Mutations in a minibinder against an iron-sulfur cluster assembly accessory protein

The target was an iron-sulfur cluster assembly accessory protein from Gammaproteobacteria.

Target sequence: MITVTPAAATQVRTASVQGNAIGLPLRIAIQTKPDGGFHYLMGFDDQEKAGDQKMESEGVTLVVDDASQPLVAGMTLDYVEIDGKLEFVFINPNDPNYRPPQA

Starting minibinder sequence: RARLPPLADVEARIREAGVEPRDEPSGWRVYFFELDGRPWAYARRRKGPPLFLAEVDDADVEPFKALLRRQ

Predicted complex (target, then binder):
């Protein structure tokens, strides 16, 4: 289950207007890299494939291919300021480079 | 972590810089470019959507192609 924060959902909707992709689901895909890290791909895609999982969070429809589904489990998509610039961030407990919140 | 610039900036950068597409993997047109000093790939199918964007340094090129082949 992917969680989309309200801030991220707002920016996804903004990006869909800018990219002329209103109404298209947001595809998220992950490929493991040779060093063990994750490479993320994100984009608007209306071509559903066999094995895709669709989910919705904060009004955003997401689609994830079958190979990526175990890798996105429990992930949060946020939109936050980094170095003075707002960017999308994948907060993913499955990613070796993930830093969890302080317990 | 994935970072995405505004799509309009990506398309303008590709056009203004005269980036030549690559037809790899088969069925895709992929543009490799720099934006804000960071390397990016923008990928489109030859016919119709989708539009994909990812930050792609040298180590990411083959993982990125693998992702496109799965889509």
């Amino acid at each position: 289950m992917i969680t989309v924060t309200p801030a991220a959902a707002t920016q996804v909707r903004t990006a869909s207007v800018q990219g002329n992709a209103i109404g298209l689901p947001l595809r998220i895909a992950i490929q493991t890299k040779p060093d063990g890290g994750f490479h993320y791909l994100m984009g608007f895609d209306d071509q559903e494939k066999a094995g895709d999982q669709k989910m919705e969070s904060e009004g955003v429809t997401l689609v994830v291919d079958d190979a990526s589904q175990p890798l996105v489990a429990g992930m949060t998509l946020d939109y936050v300021e980094i170095d003075g610039k707002l960017e999308f961030v994948f907060i993913n407990p499955n990613d070796p480079n993930y830093r969890p919140p302080q317990a | 972590r994935a970072r995405l610039p505004p799509l309009a900036d990506v398309e303008a950068r590709i056009r203004e810089a005269g980036v030549e597409p690559r037809d790899e993997p088969s069925g895709w047109r992929v543009y490799f470019f720099e934006l804000d000093g960071r390397p990016w790939a923008y990928a489109r199918r030859r016919k119709g959507p989708p539009l994909f964007l990812a930050e792609v340094d040298d180590a990411d090129v083959e993982p990125f192609k693998a992702l496109l082949r799965r889509q």

Every structure described here, like every gain, loss or lack of change, was computed rather than measured.

The first variant, Phe64Tyr/Leu67Val, altered the binder's second helix. Both original residues lay against target His39 and Leu41, and the leucine also reached Ala29, Ile30 and Gln31. The variant was a poorer predicted binder than the starting design and could not be placed reliably on the target. An added hydroxyl, a shortened side chain or both may have suited this partly hydrophobic surface badly.

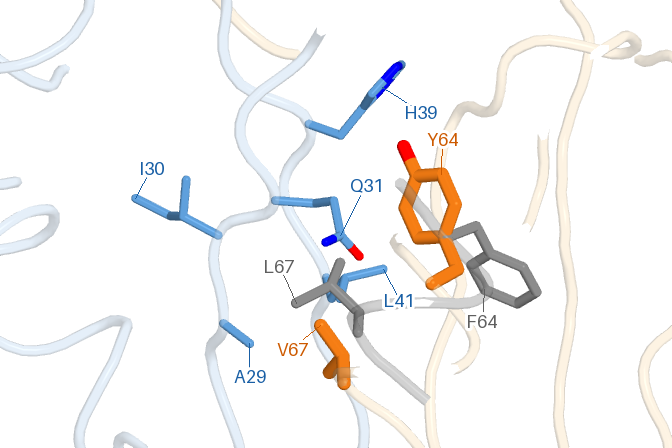
Phe64Tyr and Leu67Val, with old side chains in gray, new ones in orange, and target residues including Ala29, His39 and Leu41 in blue. Throughout, dashed lines are the polar contacts of just the one model drawn; the discussion ignores those that don't recur across predictions.

Phe52Ser/Leu67Tyr changed the same leucine along with a residue of the binder's third strand that rested on target Arg27, Leu41, Gly43 and Asp45. The result was a poorer predicted binder. No dependable complex emerged, perhaps because serine gave up a broad packing surface or tyrosine brought a hydroxyl into nonpolar surroundings.

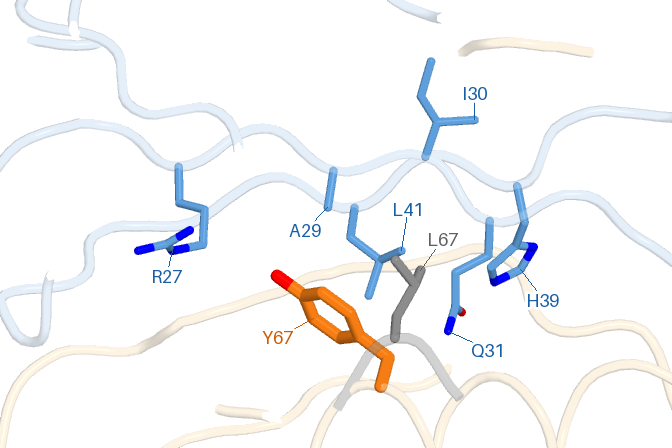
Leu67Tyr beside target Arg27, Ala29, Gln31 and Leu41.

Arg38Glu reversed a charge in the binder's second strand, where the arginine formed a salt bridge with target Glu87. Predicted binding was essentially unchanged. The glutamate found no lasting partner, while binder Ala2 and Leu4 gained backbone hydrogen bonds to target Phe90 and Phe88. The bridge was apparently either dispensable or compensated for.

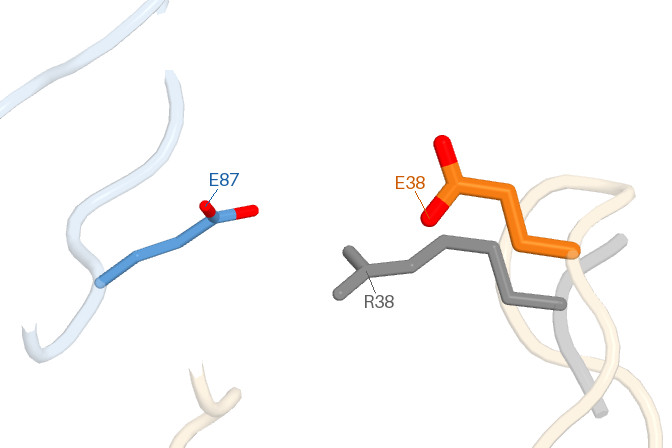
Arg38Glu and target Glu87.

In Leu7Lys/Phe52Gly/Leu67Ile, a first-helix leucine touching target Gly19 was replaced together with binder Phe52 and Leu67, which both met target Leu41. This was a far poorer predicted binder than the starting design, and its position on the target was uncertain. Glycine, which removes the ring and tends to destabilize strands, was a plausible cause, although its effect was not isolated.

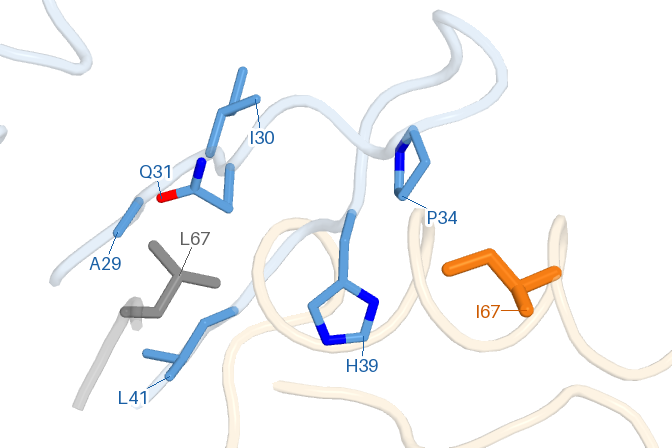
Leu67Ile, overlaid on the earlier design's pose, near target Ala29, Gln31, His39 and Leu41.

Leu7Pro/Arg45His/Arg70Phe again replaced binder Leu7. Of the other binder residues, Arg45 lay against target Gln47, while Arg70 formed a salt bridge with target Asp65 and hydrogen bonds to Ile30, Gln31 and Ser68. The mutations made a poorer predicted binder, with no trustworthy model of the complex. Proline may have disturbed the first helix, and phenylalanine could not have supplied arginine's polar bonds.

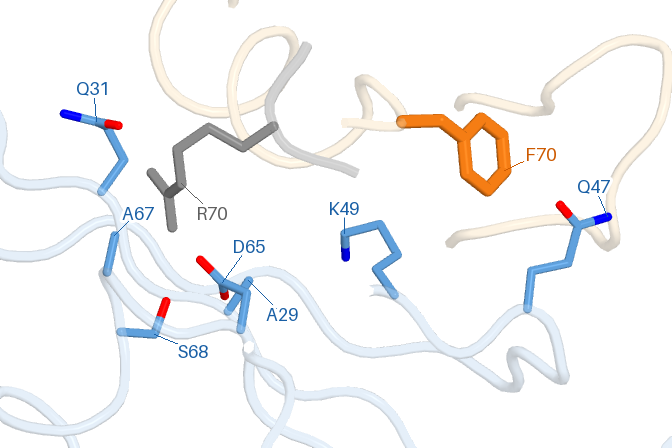
Arg70Phe, overlaid on the earlier design's pose, near target Gln31, Asp65 and Ser68.

Leu4Met affected the binder's N-terminal loop, where the leucine sat against target Met42 and Phe88. The variant was a better predicted binder and became the best design so far. Methionine contacted target Met42 and Phe90, and its backbone hydrogen-bonded to that of Phe88, while binder Ala2 paired similarly with target Phe90. The longer, more flexible side chain probably helped the loop settle along this target strand. The gain came despite lost salt bridges from binder Arg38 and Asp60.

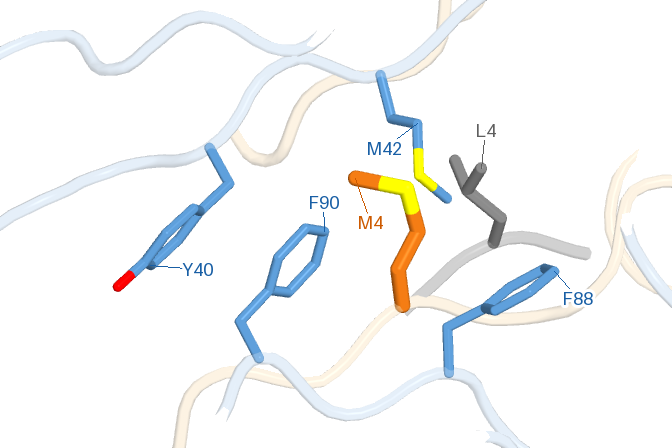
Leu4Met among target Tyr40, Met42, Phe88 and Phe90.

Met4Asp/Leu7Gln/Leu53Ile replaced that methionine, binder Leu7, now against target Gln18, and binder Leu53, whose backbone paired with target Met42. A far poorer predicted binder resulted. Ile53 kept the pairing, but the binder shifted, its Asp4 only grazing target Glu87 and Phe88 and its Gln7 only grazing Ala15. Offering a carboxylate to a hydrophobic patch beside a glutamate was probably costly, though the other mutations may have contributed.

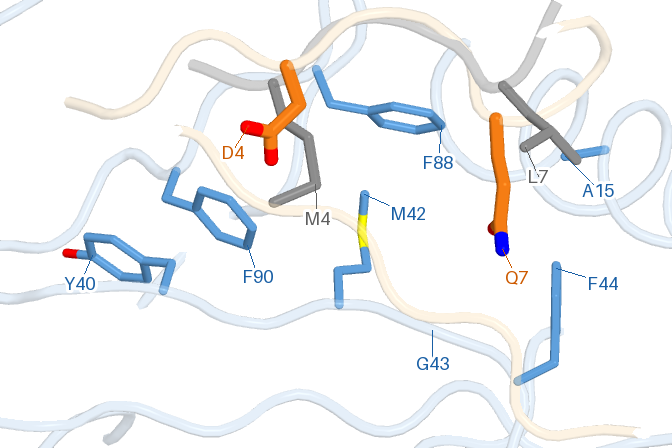
Met4Asp and Leu7Gln with target Ala15, Met42, Phe88 and Phe90.

Ala2Trp/Asp36Glu/Arg70Glu involved an alanine against target Tyr40 and Phe90, a loop aspartate bridged to target Lys85, and an arginine whose backbone now bonded to target Lys49. As a predicted binder it was comparable to the best design so far, and it was set aside. Tryptophan spread over target Val89, Phe90, Asn97 and Tyr98, binder Glu36 lost the bridge, and binder Glu70 rested on target Lys49. Gains and losses may have cancelled.

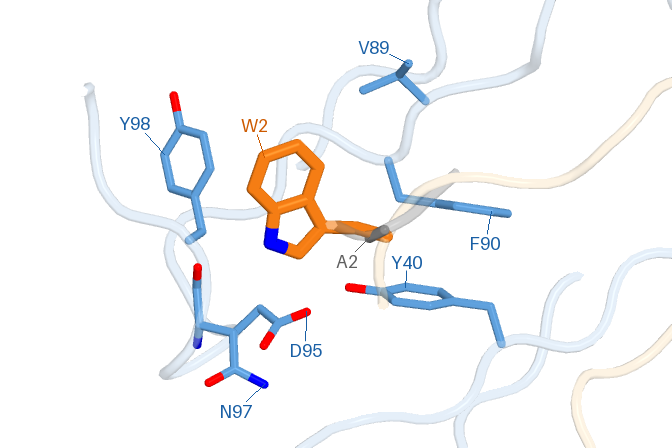
Ala2Trp near target Val89, Phe90, Asn97 and Tyr98.

Pro50Gly/Leu67Phe replaced a loop proline touching target Asp46 and the helical leucine, which at this stage packed only against target Leu41. The pair gave a better predicted binder and was carried forward with Met4. Phenylalanine covered target Ala29 as well as Leu41, glycine made only glancing contact, and binder Arg45 gained a salt bridge with target Asp45. A large nonpolar ring may have filled the space above the small alanine, or glycine may have relaxed the loop leading into the third strand.

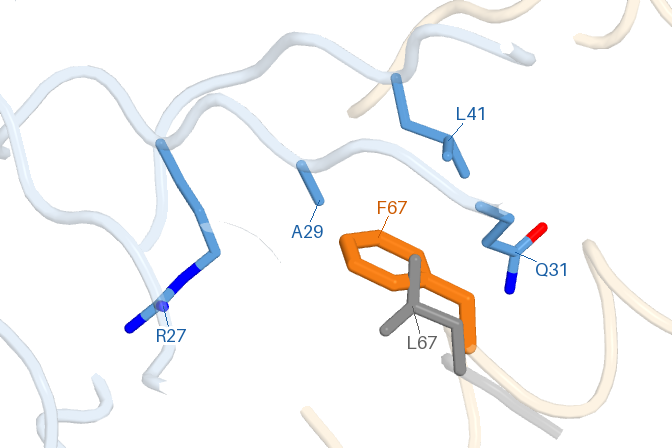
Leu67Phe with target Arg27, Ala29, Gln31 and Leu41.

Ala8Tyr enlarged a first-helix residue that scarcely reached target Gln18. It made no appreciable difference to predicted binding and was not kept. The new hydrogen bond to that glutamine came from the binder's backbone, suggesting that the ring itself had little to pack against.

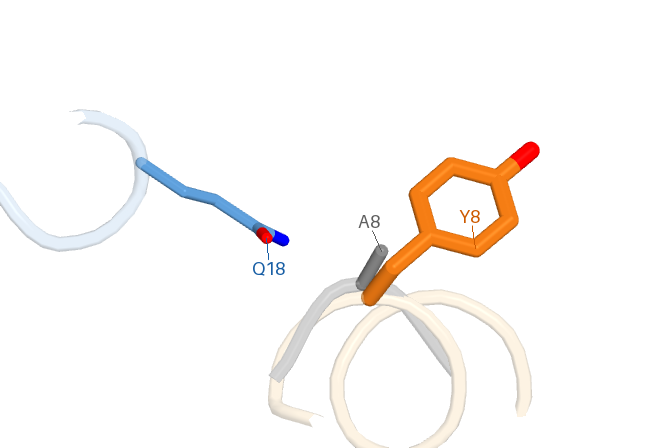
Ala8Tyr and target Gln18.

In Leu51Phe/Pro63Asp, the third-strand leucine had touched target Gly19 and Phe44 and paired with the latter's backbone, while the proline's backbone had bonded to target Gln31. The variant was an equivalent predicted binder and was not adopted. All these contacts persisted, probably because backbone bonds can survive a change of side chain and phenylalanine offered similar nonpolar packing.

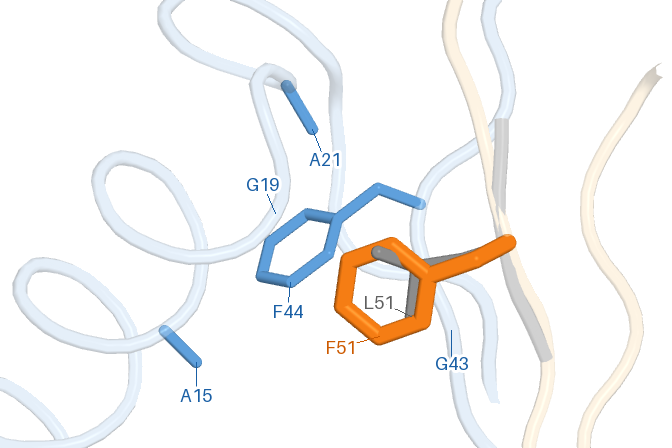
Leu51Phe near target Ala15, Gly19 and Phe44.

Pro6Leu/Leu53Trp put larger residues in place of a loop proline on target Tyr79 and the strand leucine paired with target Met42. It was a poorer predicted binder than the best design so far. Yet the new leucine added target Gln11, Leu86, Glu87 and Phe88, and tryptophan kept the pairing while packing against target Met42 and Gly43. Binder Met4, however, lost touch with target Tyr40 and Leu41, so the added bulk may have displaced more useful packing.

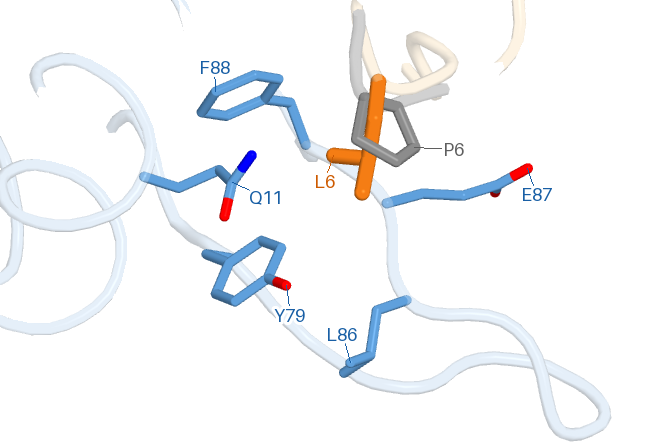
Pro6Leu among target Gln11, Tyr79, Leu86, Glu87 and Phe88.

Arg1Ser/Pro49Arg/Asp60Gln changed a terminal residue with no stable partner, a loop proline on target Leu24, and a second-helix aspartate that bridged to target Lys33 and touched His39. This better predicted binder became the best design so far. Serine stayed free, while arginine lay along target Asn20 and Leu24 and hydrogen-bonded to the backbone of Ile22. Glutamine gave up the bridge, packed against target Lys33 and His39, and hydrogen-bonded to the histidine. Either new set of contacts could have accounted for the gain.

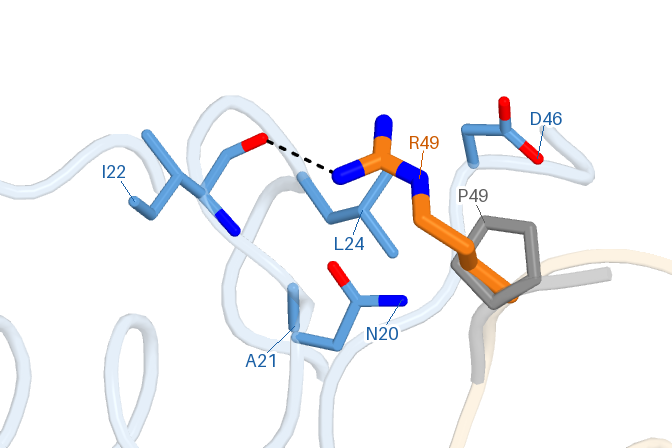
Pro49Arg beside target Asn20, Ala21, Ile22 and Leu24.

Asp9Lys reversed a first-helix charge in marginal contact with target Lys85. Predicted binding stayed about level, and the aspartate was retained. The mutation brought like charges close together, but solvent may have screened their repulsion.

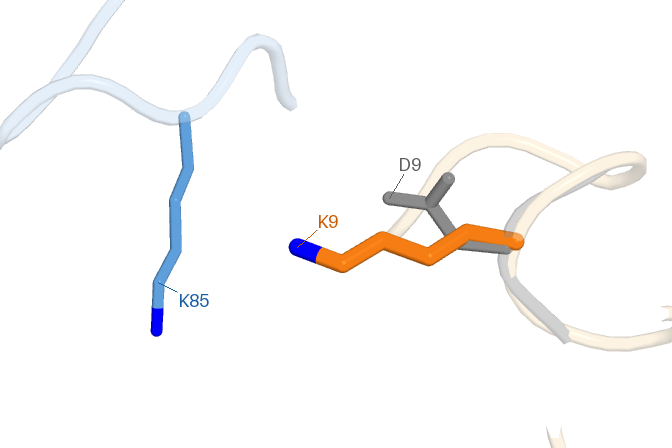
Asp9Lys and target Lys85.

Ala8Thr/Glu11Arg/Asp36Asn altered first-helix residues that brushed target Gln18 and the aspartate bridged to target Lys85. Neither a better nor a poorer predicted binder, it was left behind. Threonine and arginine hydrogen-bonded to target Gln18, while asparagine touched target Lys85 without the charge pairing, and binder Arg45 also lost its bridge. Exchanging polar contacts, which compete with water, seemed to yield little.

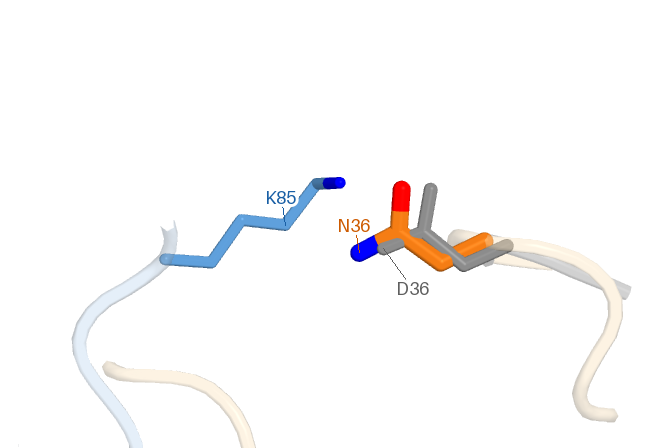
Asp36Asn and target Lys85.

Leu51Met/Lys65Arg made conservative changes to the leucine on target Gly19 and Phe44 and to a second-helix lysine with no consistent target contact. The outcome was a similar predicted binder, so the best design so far stood. Methionine reproduced the leucine's contacts and arginine remained unengaged, again suggesting that position 51 accepted various nonpolar side chains.

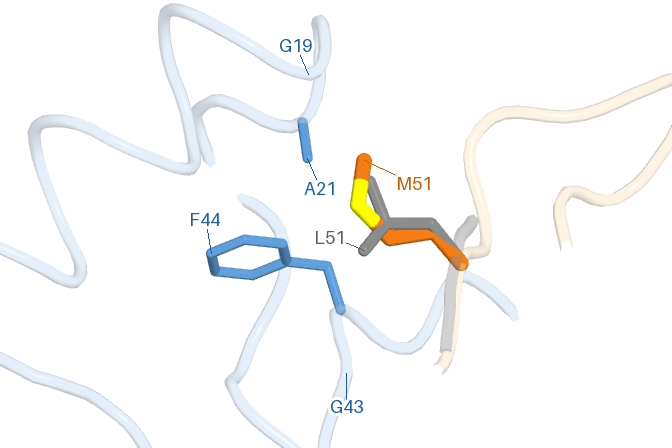
Leu51Met near target Gly19, Ala21, Gly43 and Phe44.

Glu11Ser/Leu51Lys/Phe67Ile replaced the same leucine, the glutamate near target Gln18, and the ring now lying on target Arg27, Ala29 and Leu41. Together they produced a poorer predicted binder. Serine had no regular partner, and lysine kept the strand pairing but traded nonpolar packing for a hydrogen bond to the backbone of target Gly19. Isoleucine touched target Ala29, Ile30, Gln31 and Leu41 but not Arg27. Lost packing at position 51 or the missing flat ring at 67 may have been responsible.

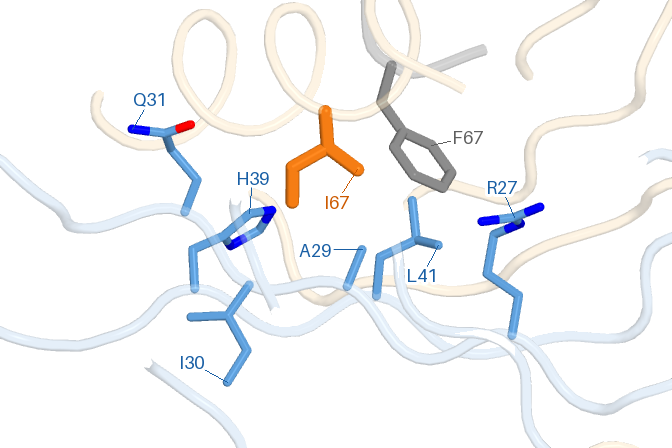
Phe67Ile with target Arg27, Ala29, Ile30, Gln31 and Leu41.

Arg49Met/Phe64Arg/Phe67His replaced the arginine bonded to target Ile22 and the second-helix phenylalanines on target Leu41. The variant proved a poorer predicted binder. Methionine lay against target Ala21, Ile22 and Leu24 without the hydrogen bond, and neither binder Arg64 nor His67 held a contact with the target. Polar residues were probably ill suited to covering target Leu41, though the loop mutation may also have mattered.

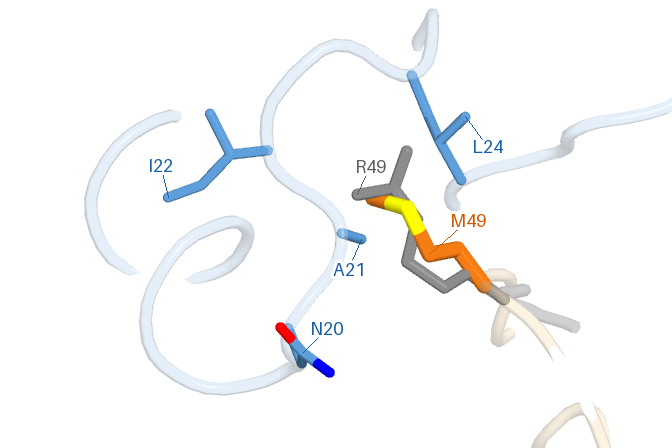
Arg49Met beside target Asn20, Ala21, Ile22 and Leu24.

The best design overall carried Arg1Ser/Leu4Met/Pro49Arg/Pro50Gly/Asp60Gln/Leu67Phe. It was a far better predicted binder than the starting design, and its interface was modelled with confidence.

Final sequence: SARMPPLADVEARIREAGVEPRDEPSGWRVYFFELDGRPWAYARRRKGRGLFLAEVDDAQVEPFKAFLRRQ

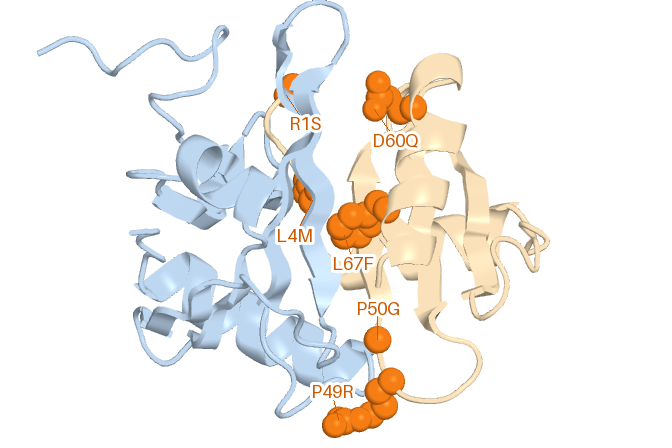
The whole final complex, with the target in pale blue, the binder in pale orange, and side chains that differ from the start as orange spheres.

The predictions favored a binder that combined backbone pairing with well-fitted nonpolar side chains. Binder positions 2 and 4 paired with target Phe90 and Phe88, and positions 51 and 53 with target Phe44 and Met42. The clearest preference, and the only gain traced to a single mutation, was methionine at position 4, against target Met42 and its aromatic neighbors. Combined mutations pointed to a nonpolar residue at 51 and phenylalanines at 52, 64 and 67, covering the surface around target Arg27, Ala29 and Leu41. Arginine at 49, glycine at 50 and glutamine at 60 belonged to favored combinations, with the arginine and glutamine supplying hydrogen bonds.

The predictions disfavored combinations that put a charge at binder position 4, 51 or 64, stripped the ring from 52, placed a polar or beta-branched residue at 67, put proline or a polar residue at 7, or added bulk at both 6 and 53. They were largely indifferent to the changes tried at 8, 9, 36 and 38, so preserving the nonpolar packing appeared to matter more than keeping any one salt bridge.